The starting design is a nanobody (VHH) of 113 residues, modelled against a polyketide cyclase/dehydrase/lipid transport protein from Ilumatobacter. All structures and outcomes described here are computed predictions, and none comes from a binding experiment.

Target sequence: MKPWWVEREIAAPAGEAWALLVDVERWPAWGPSVSDAGLDGDAFGLGATGWVRTAVGVRVPFEITSFEDGEEWGWKVAGIPATDHRVRPVTDDRCVVGFGVPPLVAPYALVCRRALATIDGLLTG

Starting nanobody: QVQLQESGGGLVQAGGSLRLSCAASGNPDAFKFMGWYRQAPGKEREFVAAIDDDGGTEYADSVKGRFTISRDNAKNTVYLQMNSLKPEDTAVYYCASIIFAYWGQGTQVTVSS

The predicted pose of the binder on its target:
């Protein structure tokens, strides 16, 4: 089943958006489901592991299961495939940031739209 | 520490309307993303509609155009207006705090043909 992509065009360079998406320490600033996060090693990339703390304080592990540097990454959280993340340049100063929401229809598209609005604010504000 | 109480369920003829309410109390951080789910006998609970605290909404395809979710932040209450009801809408409807995974006790909606 192909994921549903929720996207937002942002007046910021794609590289800056990408840097925000792969900086695990910045995830709580834009991810409503994440109150804290940490990477187990030094590098974010395919096979990287770490943990997220949910909104209710539960710490769960993650693993990066797909990774195209500067373009897209996906992951498993507590062993379950979760959102995909991508960035596409439009111009030198504009990009499109998107989240791939698994399953057909989910309230998580609403959470992802809120996250994209927050990312926009962090990059342009 | 969060309580969600649904009301407004009942018996209605097909084509009719009902309005469900969900009164929320407790930690306000839990109310940023609120929603309605439903469960018919012998089936899995399914998503119906969601709303954020800025008025953003999502709907299941099966209810688009017929159901409207709304909220009153002063009353800390979420509503589901259900129009053009069909027998397949018969279910227990649950209010939920989506990210925190809190659930109400449910309210029965029965749509007769």
């Amino acid at each position: 089943m192909k994921p549903w992509w929720v996207e937002r065009e942002i007046a910021a360079p794609a590289g800056e958006a990408w840097a925000l998406l792969v900086d695990v320490e910045r995830w709580p600033a834009w991810g409503p489901s994440v109150s804290d996060a940490g990477l187990d090693g030094d590098a974010f990339g395919l096979g990287a592991t770490g943990w997220v703390r949910t909104a209710v304080g539960v710490r769960v592990p993650f693993e990066i299961t797909s990774f195209e540097d500067g373009e897209e990454w996906g992951w498993k959280v507590a062993g379950i495939p979760a959102t995909d993340h991508r960035v596409r340049p439009v111009t030198d100063d504009r990009c499109v940031v998107g989240f791939g929401v698994p399953p057909l229809v989910a309230p998580y598209a609403l959470v992802c739209r809120r996250a994209l609005a927050t990312i926009d604010g962090l990059l342009t504000g | 520490q969060v309580q969600l109480q649904e009301s407004g369920g009942g018996l209605v003829q097909a084509g009719g309307s009902l309005r469900l309410s969900c009164a929320a109390s407790g930690n306000p951080d839990a109310f940023k993303f609120m929603g309605w789910y439903r469960q018919a006998p012998g089936k899995e609970r399914e998503f119906v509609a969601a709303i954020d605290d800025d008025g953003g909404t999502e709907y299941a395809d099966s209810v688009k155009g017929r159901f409207t979710i709304s909220r009153d932040n002063a009353k800390n209450t979420v509503y589901l207006q259900m129009n053009s009801l069909k027998p397949e809408d018969t279910a227990v409807y649950y209010c939920a705090s989506i990210i925190f995974a809190y659930w109400g006790q449910g309210t029965q909606v029965t749509v007769s043909s």

Residues are numbered sequentially along each chain, with no antibody numbering scheme. The nanobody sits on a target helix carrying P107, L110, V111, R113 and R114, and on the loops beside it. In CDR1, binder F33 packs against target P32, L110, V111 and R114, while binder K32 lies near the like charge of R114. In CDR2, D52, D53 and D54 form salt bridges with target R114, E58 pairs with target R113, and T57 makes a backbone hydrogen bond to that same arginine. Framework F47 rests on target P107. In CDR3, I99 meets target P32 and V111, and F100 covers target A55 and V56.

Each round mutates the parent sequence, meaning the best design so far, and is compared with it. Mutations always refer to the binder.

Round 1 combines A50W, D53Q, D54Q and F100I, and is predicted to be severely damaging. The variant has no reliable binding pose. The glutamines remove charges that paired with target R114, isoleucine replaces the ring over target A55 and V56, and tryptophan adds bulk where alanine only grazed target P107 and L110. Any of these could contribute.

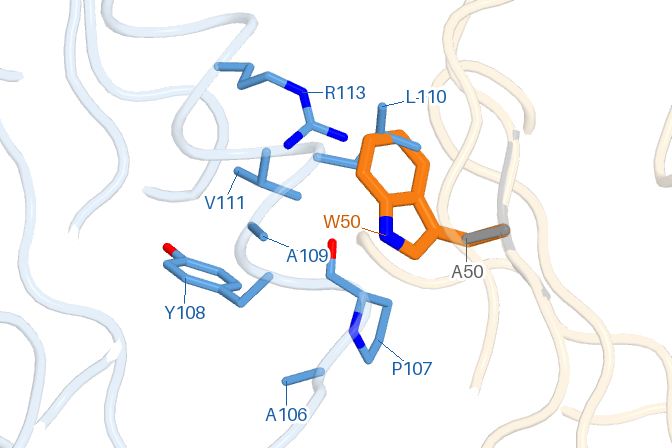
A50W laid onto the parent's pose near target P107, L110 and V111, with the old side chain gray, the new one orange and target residues blue. These views use one predicted model apiece and draw its polar contacts as dashes; the description keeps to bonds found in a majority of the models.

Round 2 makes I51F in CDR2, which is predicted to be damaging. Both side chains only brush target L110, so the ring gains nothing there, and the backbone hydrogen bond from binder T57 to target R113 disappears. The larger residue may be nudging the loop out of position.

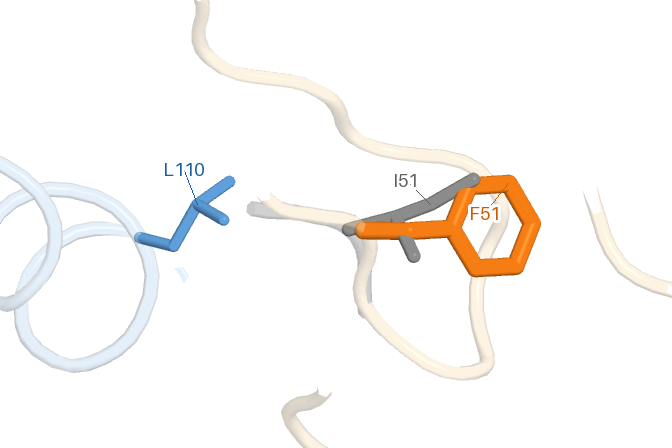
I51F beside target L110.

In round 3, K32L, F33Y, A50S and D54P together are predicted to be heavily damaging. The model cannot place this nanobody with confidence. Removing the lysine should ease repulsion with target R114, but the set also gives up the D54 salt bridge, adds hydroxyls near nonpolar target residues and constrains CDR2 with a proline. These effects cannot be separated.

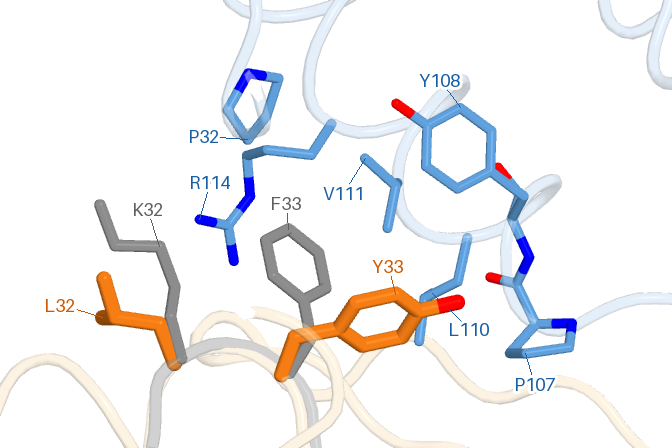
F33Y and K32L laid onto the parent's pose near target P32, L110, V111 and R114.

Round 4 brings I51V, D52V, D53G and G56R, for which the prediction is severe damage. No dependable pose remains. Binder D52 and D53 both paired with target R114, and the new arginine occupies a position at the edge of target L110, close to R113. A plausible reading is that CDR2 becomes too positive for this helix.

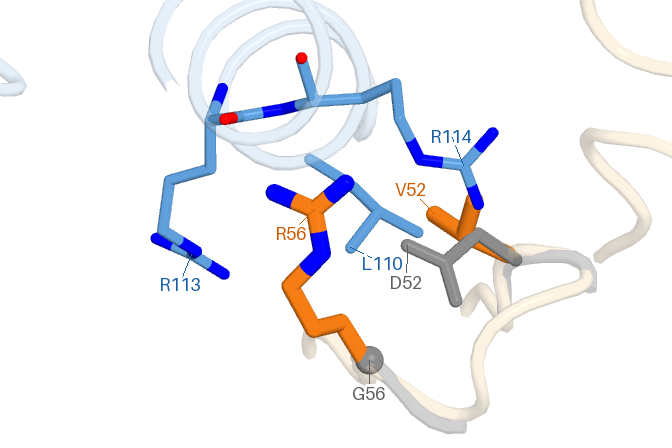
D52V and G56R laid onto the parent's pose near target L110, R113 and R114.

Round 5 tests D52M alone, and it is predicted to be highly damaging. The aspartate packed against target L110 and R114 while forming a salt bridge with the arginine. With methionine the pose becomes uncertain, which suggests that a longer, uncharged side chain is a poor substitute even with the neighbouring aspartates intact.

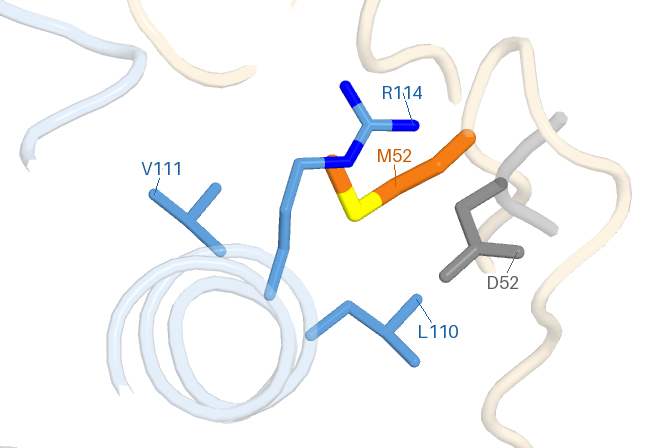
D52M with target L110, V111 and R114.

The round 6 set, I51R, D52I, T57D and E58D, is also predicted to be very damaging. It yields no trustworthy pose. Isoleucine cannot keep the D52 salt bridge to target R114, and both binder residues that held target R113 are altered. Losing D52 may be enough, although the other mutations could add to the cost.

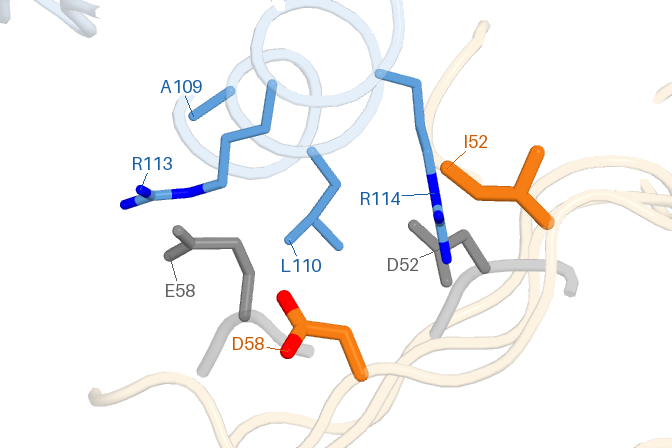
D52I and E58D with target A109, L110, R113 and R114.

Round 7 isolates F33Y, a mutation predicted to be damaging. Tyrosine still packs against target L110, V111 and R114, but it loses target P32, and the hydrogen bond from binder T57 to target R113 goes too. The added hydroxyl seems to fit poorly in this largely nonpolar spot between helix and loop.

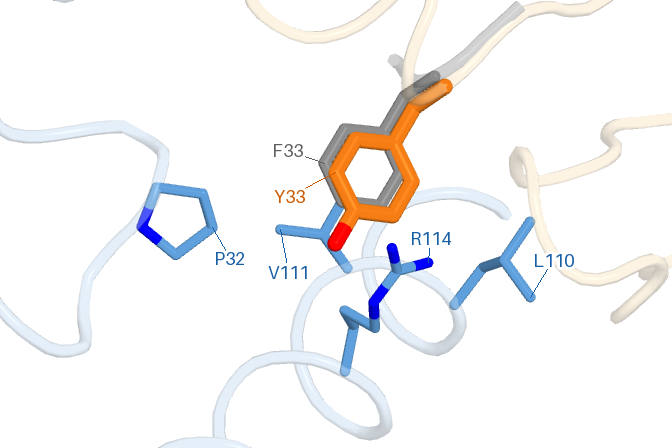
F33Y among target P32, L110, V111 and R114.

For round 8, the mutations are A50M, T57H, E58P and I99V, and the predicted effect is strongly damaging. The nanobody no longer settles into a credible pose. Proline removes the E58 salt bridge to target R113 and may distort the backbone at neighbouring position 57. Valine shortens the side chain that met target P32 and V111, while methionine enlarges position 50. No single cause can be assigned.

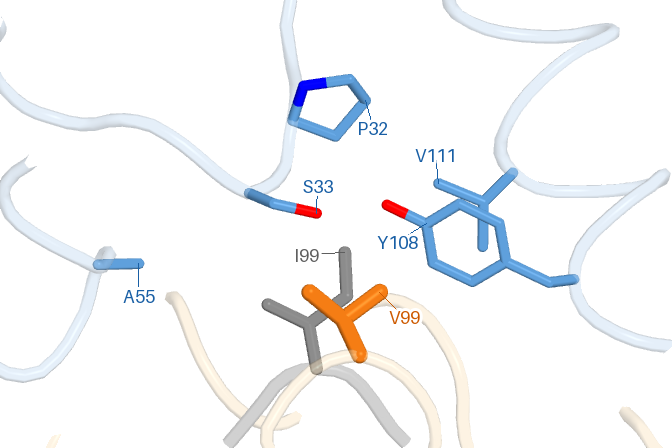
I99V with target P32, S33, A55, Y108 and V111.

Round 9 introduces G56D in CDR2 and is predicted to be advantageous. Glycine made only glancing contact with target L110, whereas aspartate packs against it and forms a salt bridge with target R113. Binder I99 loses its packing on target P32, but the new charge pair apparently outweighs that. G56D is carried forward into the parent sequence.

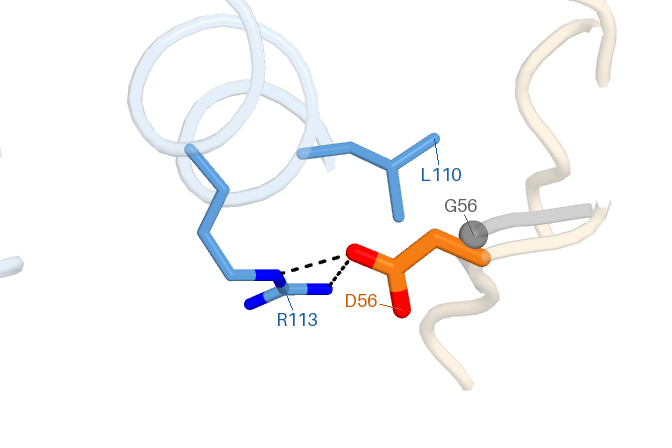
G56D with target L110 and R113.

Round 10 applies I51G, D52E, D54N and I98L, a combination predicted to be severely damaging. No pose can be assigned with confidence. Glutamate keeps the charge of D52 but reaches farther, asparagine neutralizes another partner of target R114, and glycine may loosen CDR2. Binder I98 had only skimmed target P107. Geometry may matter alongside charge at position 52, though this round does not isolate it.

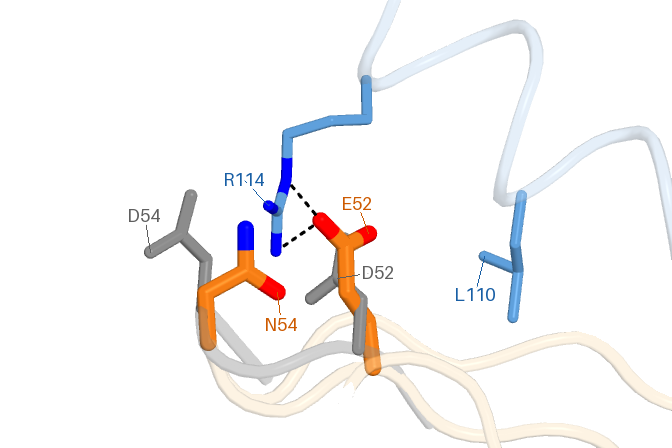
D52E and D54N with target L110 and R114.

With F33M, D52N, D53E and F100V, round 11 is predicted to be heavily damaging. The binding pose is again unresolved. The set removes the aromatic rings that lay on the target's helix and on its A55 and V56 loop, and it reworks the acidic cluster at target R114. Asparagine resembles D52 in shape but cannot form its salt bridge, which is one possible cause.

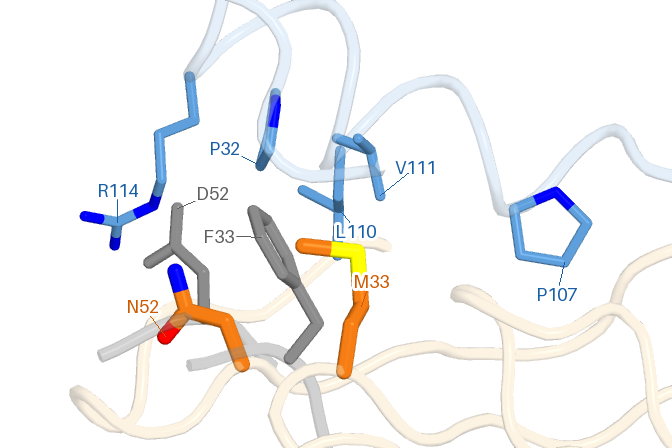
F33M and D52N with target P32, P107, L110, V111 and R114.

Round 12 changes a single residue, A50L, and severe damage is predicted. Alanine lay just within reach of target P107 and L110, and with leucine there is no convincing pose. Although leucine suits nonpolar neighbours chemically, there is probably too little room for it. The earlier tryptophan and methionine variants fit that reading, while the serine variant carried other mutations that could explain its result.

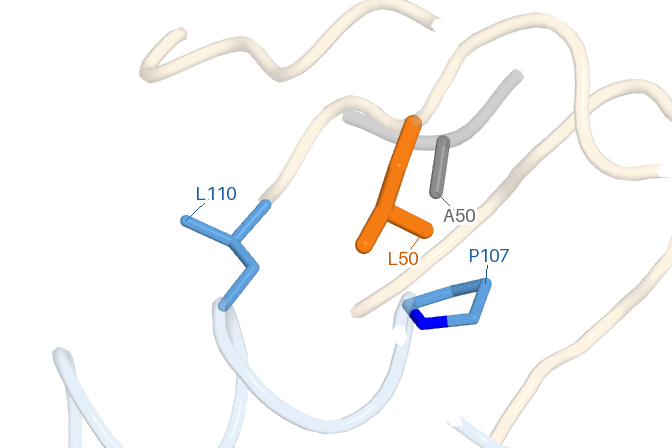
A50L with target P107 and L110.

Round 13 combines P28E, D29R, E58L and A101G, and the set is predicted to be advantageous. Leucine at position 58 trades a salt bridge with target R113 for packing on target P107, perhaps affordably because binder D56 now pairs with that arginine. The new R29 lightly touches target A55, while positions 28 and 101 still make no lasting contact. Binder Y37 also gains packing on target P107, and I99 recovers target P32. Better nonpolar coverage may explain the gain, but the credit belongs to the whole set, and all four mutations enter the parent sequence.

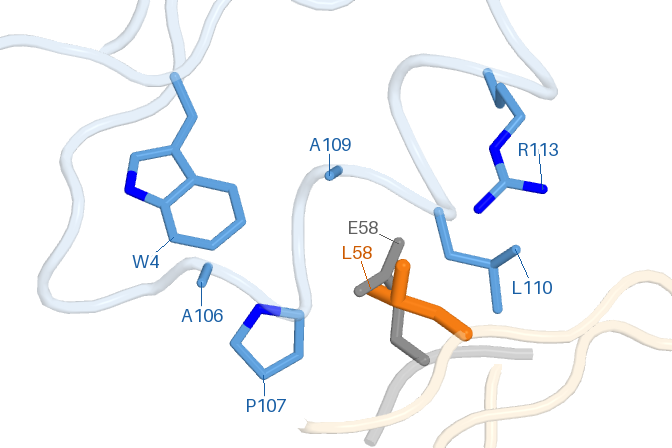
E58L with target W4, A106, P107, L110 and R113.

In round 14 the parent sequence takes F33I, D52N, D53E and T57V, with a strongly damaging predicted outcome. Isoleucine keeps target L110 and V111 but loses P32 and R114. Binder N52 has no salt bridge, although E53 keeps one with target R114, and V57 lacks the backbone hydrogen bond to target R113. Binder D56 lets go of target L110 and R113, and L58 leaves target P107. New contacts from binder Y37, F47 and A50 to target L104, A106 and P107, respectively, suggest a shifted pose that does not repay these losses.

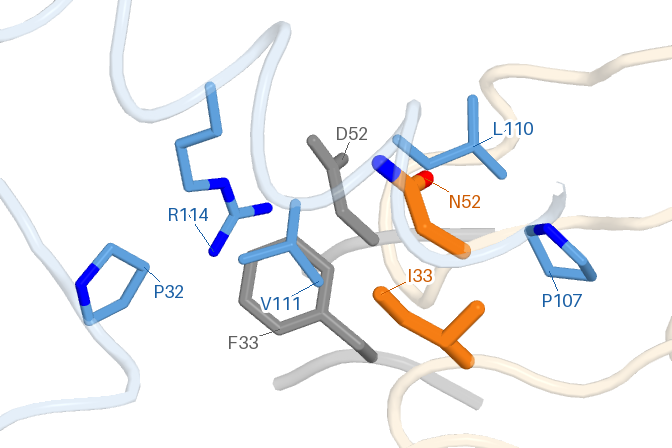
F33I and D52N with target P32, P107, L110, V111 and R114.

Round 15 reverses a charge with D53K, which is predicted to be damaging. The aspartate's salt bridge to target R114 is lost, and lysine finds no steady partner on the target. The penalty is smaller than for D52M in its own round, suggesting that position 53 plays more of a supporting role.

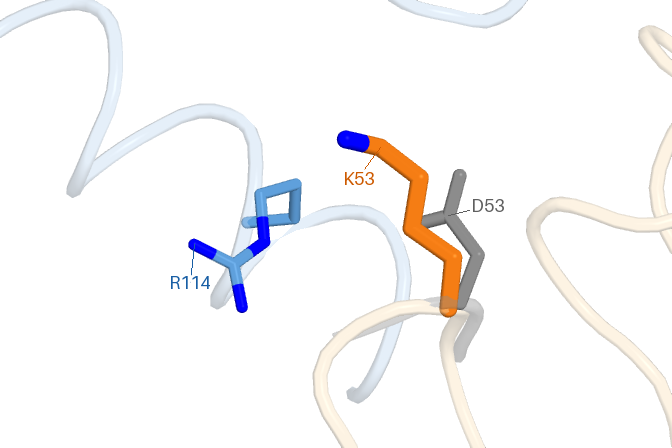
D53K beside target R114.

R29N, D53P, T57V and I98L make up round 16 and are predicted to be very damaging. Proline gives up the salt bridge to target R114, and position 57 again loses its hydrogen bond to target R113. Binder N29 grazes target A55 as the arginine did, but L98 and Y37 both lose touch with target P107. Weakening the hold on both target arginines at once probably contributes.

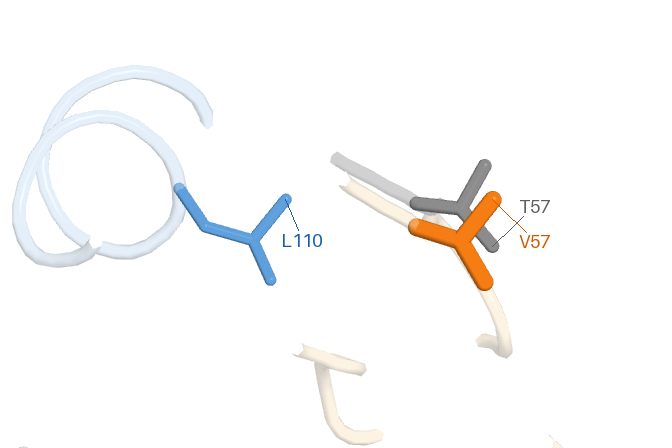
T57V beside target L110.

Round 17 tries R29S, D52S, D53F and D54E, and the prediction is that they are damaging. Positions 52 and 53 lose their salt bridges to target R114, S52 only brushes target L110, and S29 no longer reaches target A55. Binder E54, however, both pairs with and packs against target R114. That contact, or the small size of serine, may be why the cost is milder than in other rounds that replace D52.

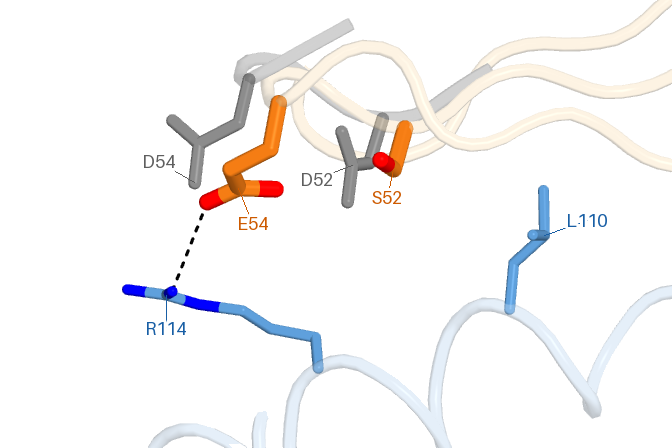
D52S and D54E with target L110 and R114.

Round 18 makes A30G in CDR1, which is predicted to be tolerated, with essentially no change. Neither residue holds a contact with the target, so the methyl group appears to matter little. The parent sequence keeps its alanine.

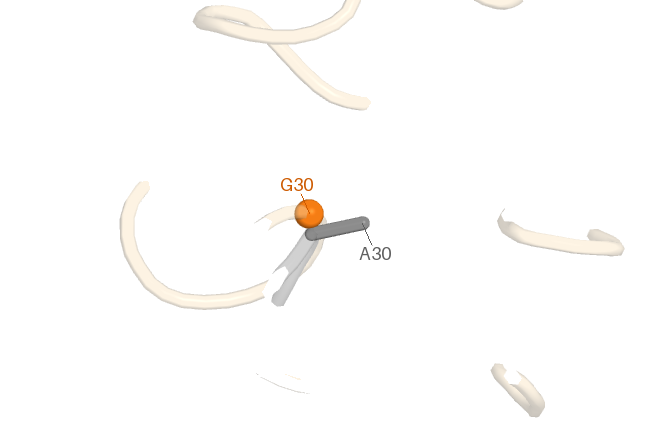
A30G, with no target residue close enough to be drawn.

Round 19 combines F31I, M34L, D54G and F100G, and is predicted to be advantageous. The mutated residues themselves offer little explanation. Positions 31 and 34 have no steady target contact before or after, G54 gives up a salt bridge to target R114, and G100 only skims target V56 where phenylalanine covered A55 and V56. Binder D52 also loses packing on target L110, and I99 on target S33. The gains are in CDR1, where binder N27 hydrogen-bonds to the backbone of target A55, and R29 to that of target G31 and P32. The set may let CDR1 settle closer to the target's loops, though no one mutation can be credited. All four are carried forward.

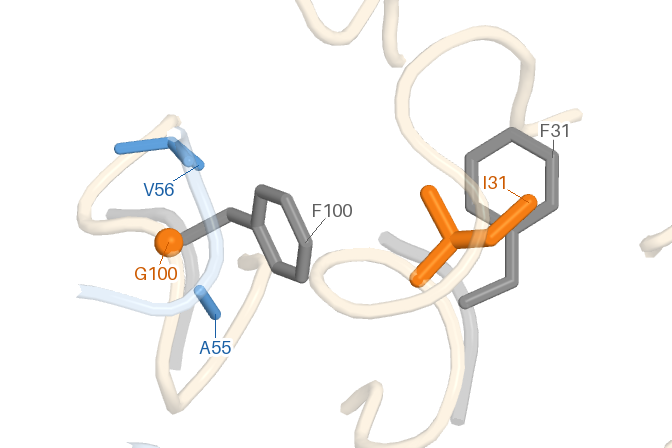
F100G and F31I with target A55 and V56.

The round 19 design is the best overall. It carries P28E, D29R, F31I, M34L, D54G, G56D, E58L, F100G and A101G, has a confidently modelled interface, and is predicted to bind far better than the starting design.

Final nanobody: QVQLQESGGGLVQAGGSLRLSCAASGNERAIKFLGWYRQAPGKEREFVAAIDDGGDTLYADSVKGRFTISRDNAKNTVYLQMNSLKPEDTAVYYCASIIGGYWGQGTQVTVSS

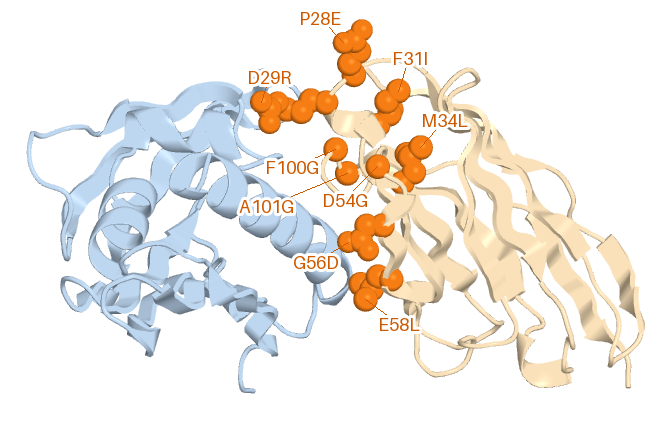
The whole final complex, with the target pale blue, the binder pale orange and side chains that differ from the start as orange spheres.

Against this target, the predictions favor short acidic side chains facing the helix arginines: binder D52 and D53 for target R114, and binder D56 for target R113, backed by the T57 backbone hydrogen bond. Placement seems to count for more than total charge, since the acids at binder positions 54 and 58 are both lost in advantageous sets.

Beside those charges, the models favor nonpolar packing. Binder F33 spans target P32, L110, V111 and R114, binder F47 and L58 cover target P107, and binder I99 meets target P32, A55 and V111. The target's loops offer backbone groups to polar side chains, with binder R29 bonding to target G31, P32 and V34, and binder N27 to target A55. Binder N27 and Y102 pack on target V56, so an aromatic residue at position 100 appears unnecessary in this design.

The predictions disfavor replacing binder D52, putting a positive charge at position 53, adding bulk at positions 50 or 51, and adding a hydroxyl to F33.